The binder covers a long surface of a Pyramidobacter HicB family antitoxin, running from the loops, strands and helix near the target's N-terminus to a largely hydrophobic helical patch further along the chain.

Target sequence: MVKDIEYYMSLPYKIETEKLRPADGGGFRMFMPELGSFVVQGDGETLDDAWAMLKEVQKEIIGLWLARGQEVPEPDSIKRYSGKIALRISPDLHKKLVSQAKQNNTSLNHYISQALEAYTSVEWLVKCFNEQAPYSCSMQKYTTPNKKSPVMRQEISVEEKGPIQWQNVA

The starting design is an 83-residue minibinder with two helices: SEKRSRWMLRIFEQFLENLKQMIEMLEEMIEFLEKNAGDGDELLRQLLAAAKRNLAAVKQIYENLEDAKAAYQRRAERARRRR

All structures here are computed, and the effect of each substitution is inferred from how favorable the predicted interface appears, with nothing measured. Each design is built from, and compared with, the best so far, called the working design.

The first design, R4F+W7R, is predicted to be harmful. The binder's Arg4 originally forms salt bridges with target Asp43 and Glu45 and hydrogen bonds to the backbone of Gly25 and Gly26, while its Trp7 meets target Leu20 and Asp24. Phenylalanine cannot supply those polar bonds, but the variant has no reliable placement, and either substitution could be responsible.

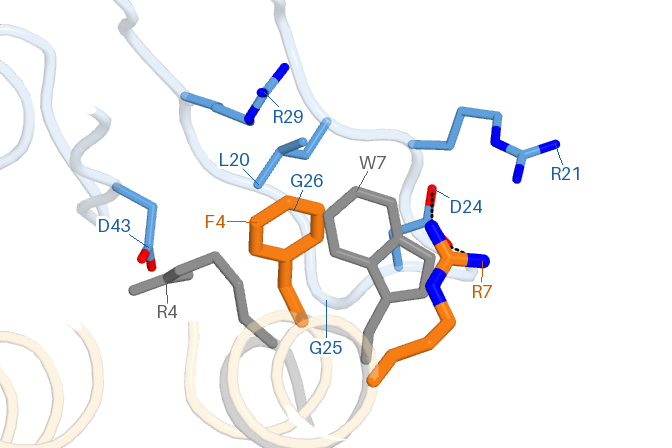
R4F+W7R near target Leu20, Asp24 and Asp43, with old side chains gray, new ones orange and target residues blue. In every panel, a dashed line is a polar contact in that particular model; the text goes by what most predictions agree on, which may be fewer bonds.

Q60W is expected to give a weaker binder. Gln60, on the binder's second helix, rests against target Gln70. The bulky indole may fit poorly beside that loop, although the modelled complex is too uncertain to show this.

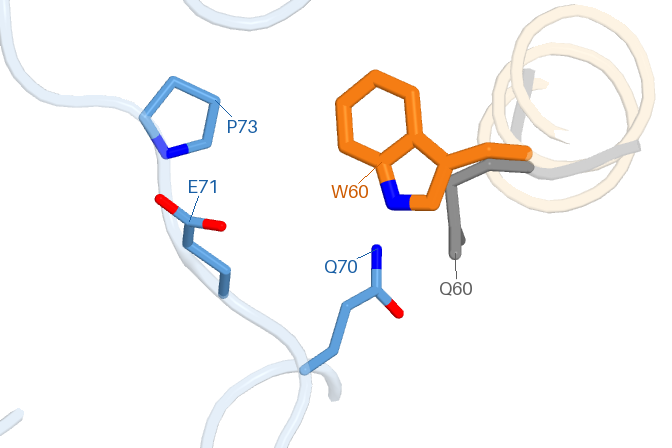
Q60W laid onto the earlier pose, near target Gln70, Glu71 and Pro73.

For Q46H+Q60N, the prediction is harmful. The binder's Gln46 only grazes target Tyr119, and asparagine shortens the side chain facing target Gln70. No dependable binding arrangement emerges, leaving the cause open.

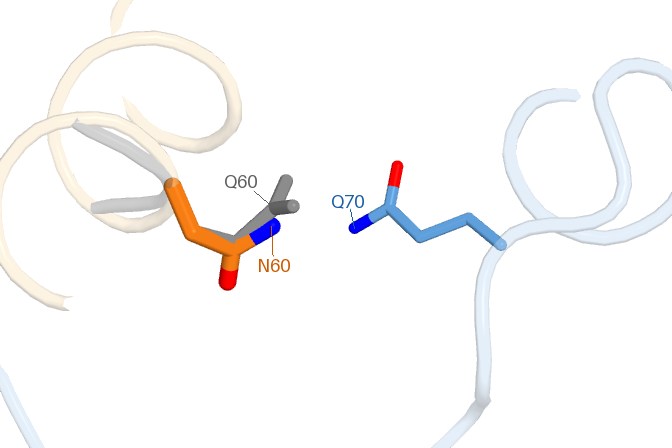
Q60N laid onto the earlier pose, beside target Gln70.

Y72I is predicted to be harmful. The binder's Tyr72 hydrogen bonds to target Asp43 and lies against Met53. The variant's position is uncertain, but isoleucine has neither the hydroxyl nor the reach of tyrosine, which plausibly explains the loss.

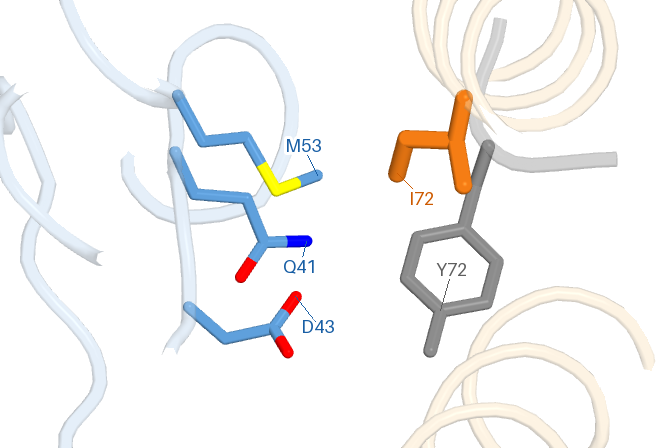
Y72I among target Gln41, Asp43 and Met53.

With R4A+R75E, a much weaker binder is expected. Alanine removes the polar bonds of the binder's Arg4, and glutamate replaces an arginine paired with target Glu56 and Glu60. Lost attraction and new repulsion may both contribute, though the complex cannot be modelled with confidence.

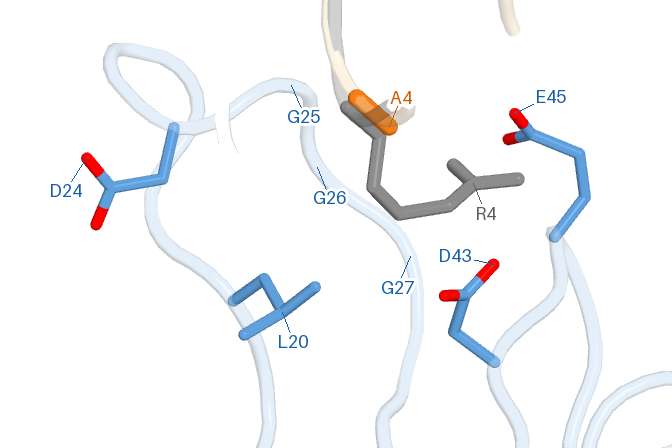
R4A laid onto the earlier pose, near target Gly26, Asp43 and Glu45.

F15K is predicted to be helpful and enters the working design. Phe15, on the binder's first helix, scarcely reaches target Val169, whereas lysine lies against target Phe38, presumably using its long hydrocarbon stem. The binder also shifts: its Met25 gains target Val126 and Met139, and its Glu28 bonds to target Ser138. The benefit may therefore be partly indirect.

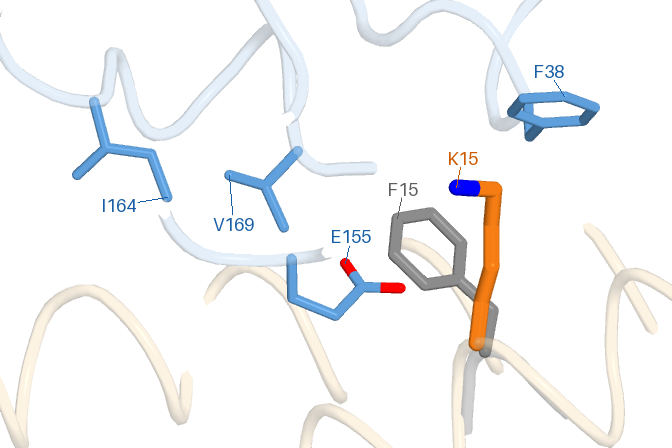
F15K with target Phe38, Glu155, Ile164 and Val169.

The design with E63Q is expected to be a stronger binder, and the substitution is kept. The binder's Glu63 has no stable partner, and glutamine just brushes target Arg68, so local contacts do not explain the gain. Elsewhere, binder Arg53 gains a hydrogen bond to target Tyr119, and binder Met29 exchanges target Met139 for Tyr142.

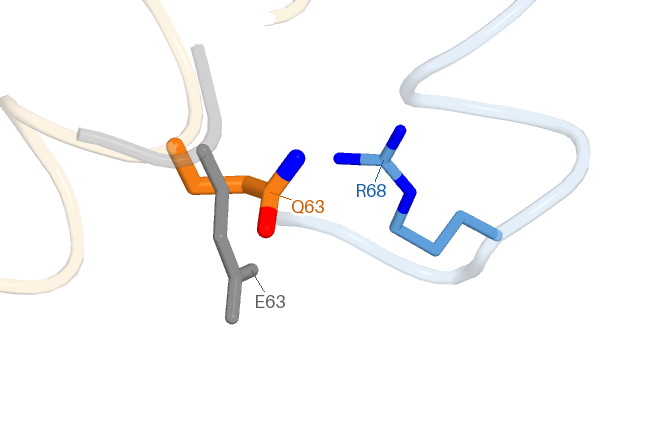
E63Q beside target Arg68.

L43Y is predicted to be harmless, but brings no gain and is not kept. Both leucine and tyrosine at binder position 43 touch target Gln132, suggesting room for a ring but little use for one.

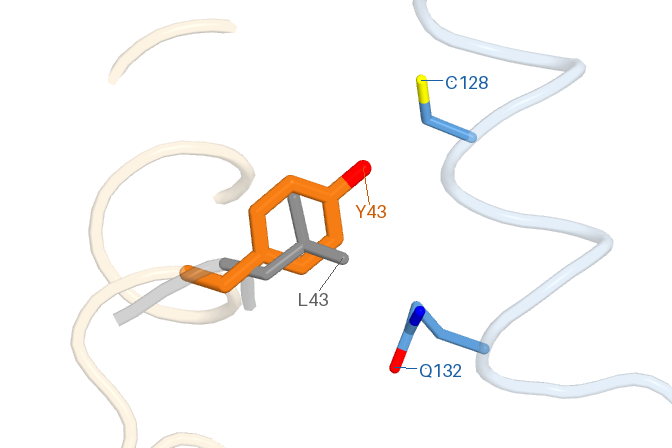
L43Y near target Cys128 and Gln132.

R4K+K15R is predicted to be very harmful, although both substitutions conserve charge. The binder's Arg15 still meets target Phe38. Its Lys4 keeps the bonds to target Glu45 and Gly26 but loses the Asp43 salt bridge and the Gly25 hydrogen bond. Arginine's branched guanidinium group can probably engage more partners than lysine's single amine, though K15R may share the blame.

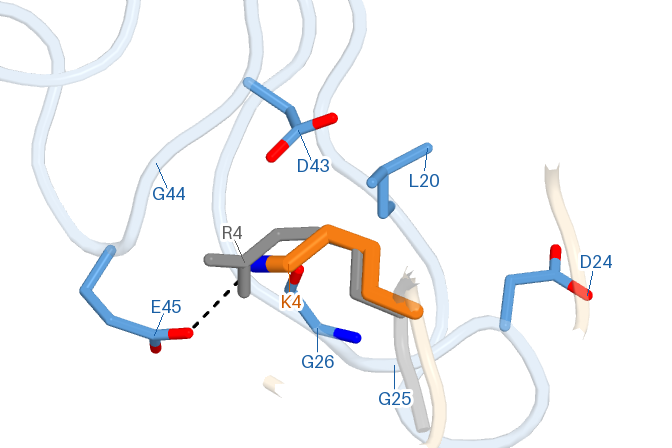
R4K near target Gly25, Gly26, Asp43 and Glu45.

E28V+Q60D leaves predicted binding essentially unchanged and is set aside. The binder's Glu28 had a salt bridge to target Lys141 and a hydrogen bond to Tyr142, while its Gln60 touched target Gln70. Neither replacement holds a contact and the binder shifts, so these interactions appear dispensable.

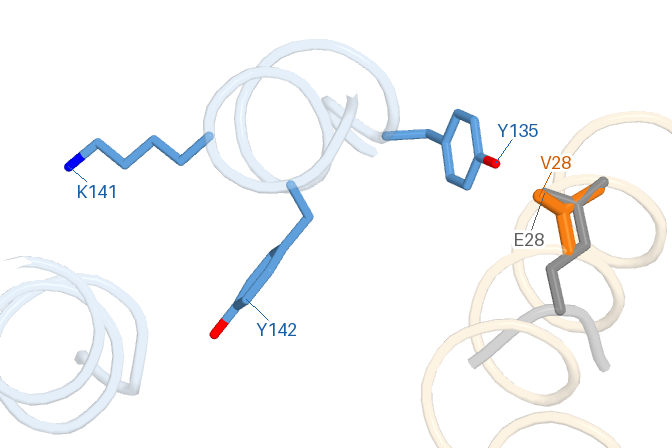
E28V near target Tyr135, Lys141 and Tyr142.

A far weaker binder is expected from L44K+D67N. At binder position 44, lysine loses leucine's contact with target Gln132. At position 67, neutral asparagine gives up the salt bridge to target Arg68 and only skims Leu64. Either loss could account for the result, which comes with a shift in the binder's position.

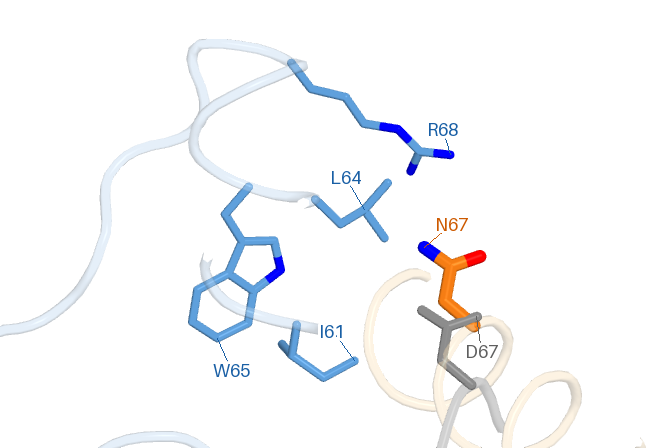
D67N among target Leu64, Trp65 and Arg68.

I11G+E28S is predicted to be harmful. Glycine at binder position 11 removes most of the contact with target Phe38, and serine at 28 loses the bonds to target Lys141 and Tyr142. Since the design with Val28 tolerated losing those bonds, I11G is the likelier cause, though it is not tested alone.

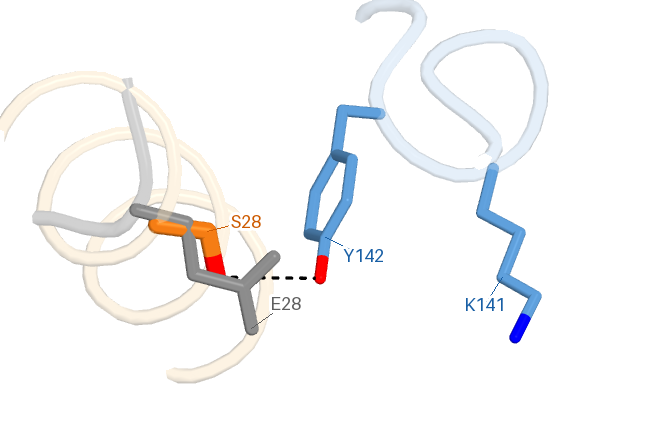
E28S beside target Lys141 and Tyr142.

The prediction for M25I+Q60H is harmless, and the working design stays as it is. The binder's Ile25 gives up methionine's contacts with target Val126 and Tyr142 and only grazes Trp166, while its His60 adds a hydrogen bond to target Gln70. The effects may cancel, or both may be small.

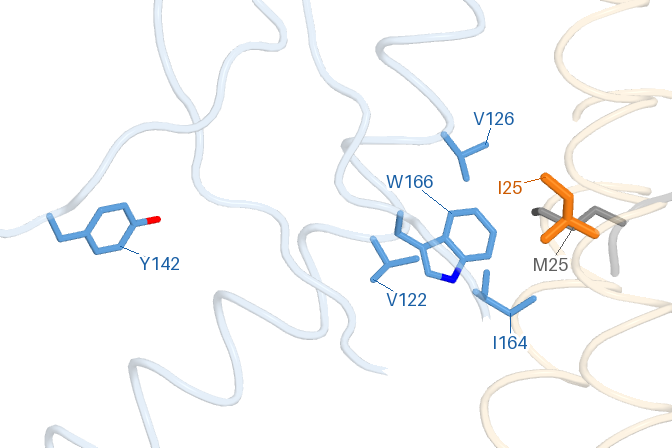
M25I near target Val126, Tyr142 and Trp166.

F32H+A68F is expected to make a much weaker binder. Histidine at binder position 32 keeps target Phe129 but loses Ala133. At 68, alanine touches only target Val39, while phenylalanine also reaches Gln41 and Val57. Yet the binder's Phe12 loses target Phe38, so the new ring may be crowding the interface, although F32H could also contribute.

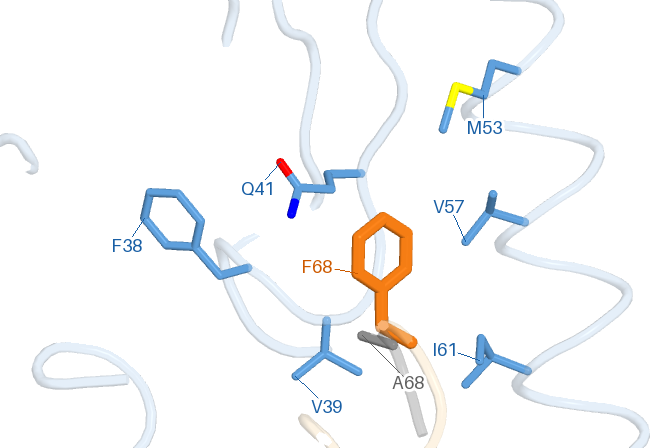
A68F among target Val39, Gln41 and Val57.

N18H+L65I is predicted to be harmful. The binder loses a marginal contact between its Asn18 and target Lys148, while its Ile65 touches target Phe38 as leucine did. Some distant contacts disappear, but the local ones offer no clear explanation.

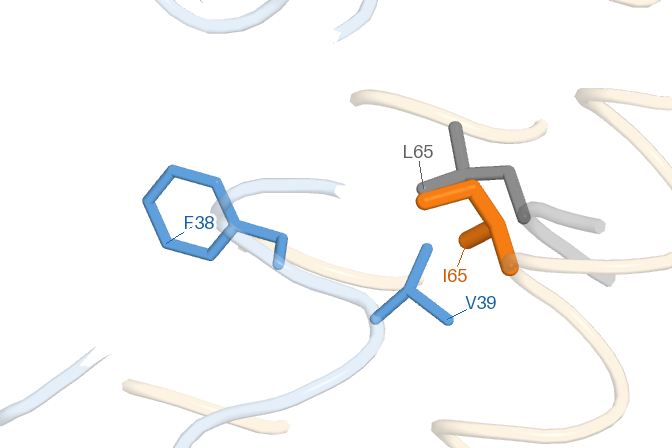
L65I beside target Phe38 and Val39.

F12Y+R75L is predicted to be helpful, and both substitutions join the working design. The binder's Tyr12 stays against target Phe38 and adds hydrogen bonds to that residue's backbone and to Gln41. Its Leu75 gives up arginine's salt bridges but still covers target Met53, Glu56 and Val57, and as the binder shifts, its Arg78 pairs with Glu56. The new hydroxyl is a plausible source of the gain, but neither substitution is tested alone.

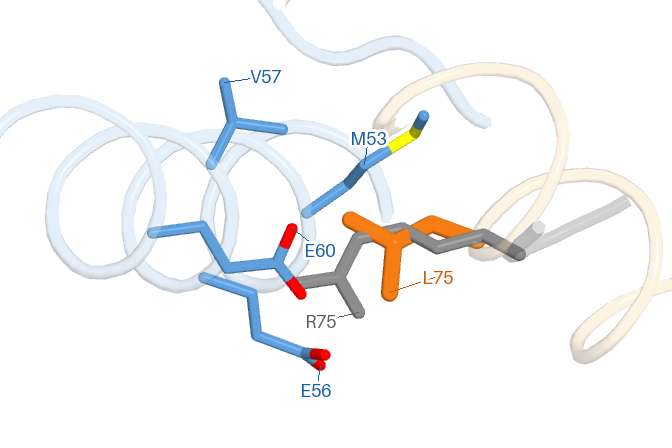
R75L with target Met53, Glu56, Val57 and Glu60.

With A68V, the design is expected to be a far weaker binder. Valine adds target Ile61 to the existing Val39 contact, but the binder moves, its Asn64 losing target Trp65 and its Leu65 losing target Phe38. This single substitution suggests that even modest extra bulk here wedges the surfaces apart.

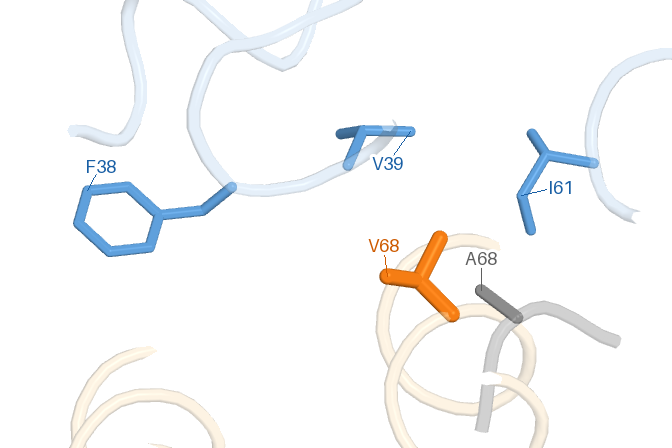
A68V among target Phe38, Val39 and Ile61.

W7Y+A68G is predicted to be helpful and is carried forward. The binder's Tyr7 still touches target Asp24 but loses tryptophan's hydrogen bond and its contact with Leu20, which binder Met8 now reaches. Gly68 only lightly meets target Phe38, Val39 and Ile61, and binder Asp67 gains a hydrogen bond to target Trp65. Removing the methyl group may let the helix settle closer, consistent with the larger side chains tried here, though W7Y may also help.

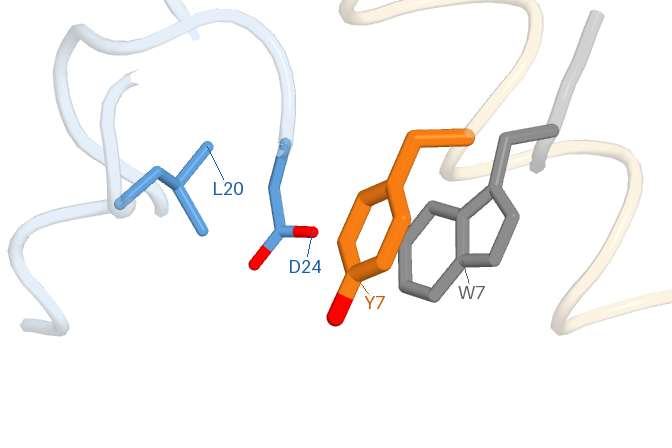
W7Y beside target Leu20 and Asp24.

The best design overall carries W7Y+F12Y+K15 in its first helix, the lysine coming from F15K, and E63Q+A68G+R75L in its second. It has a confidently modelled interface and is expected to be a much stronger binder than the start.

Final sequence: SEKRSRYMLRIYEQKLENLKQMIEMLEEMIEFLEKNAGDGDELLRQLLAAAKRNLAAVKQIYQNLEDGKAAYQRLAERARRRR

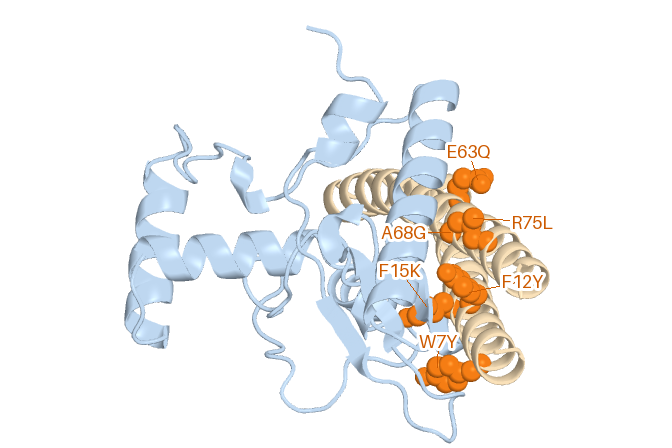
The final complex, with the target pale blue, the binder pale orange and side chains that differ from the start as orange spheres.

For this target, the predictions favor a binder that presents Arg4 and Tyr72 to the acidic patch around target Asp43, and surrounds target Phe38 with Ile11, Tyr12, Lys15 and Leu65. They favor a very small side chain, or none, at binder position 68, an acid at 67 facing target Arg68, and leucine at 75 over target Met53 and Val57. At the other end, the binder's Met29, Phe32 and Leu33 cover target Phe129, with its Leu44 beside target Gln132. Much of this rests on paired substitutions or modelled contacts alone. Binder positions 28 and 43 appear more forgiving. The predictions argue most directly against bulk at 68, isoleucine at 72 and tryptophan at 60, and less directly against replacing Arg4, removing the side chain at 11 or placing an acid at 75.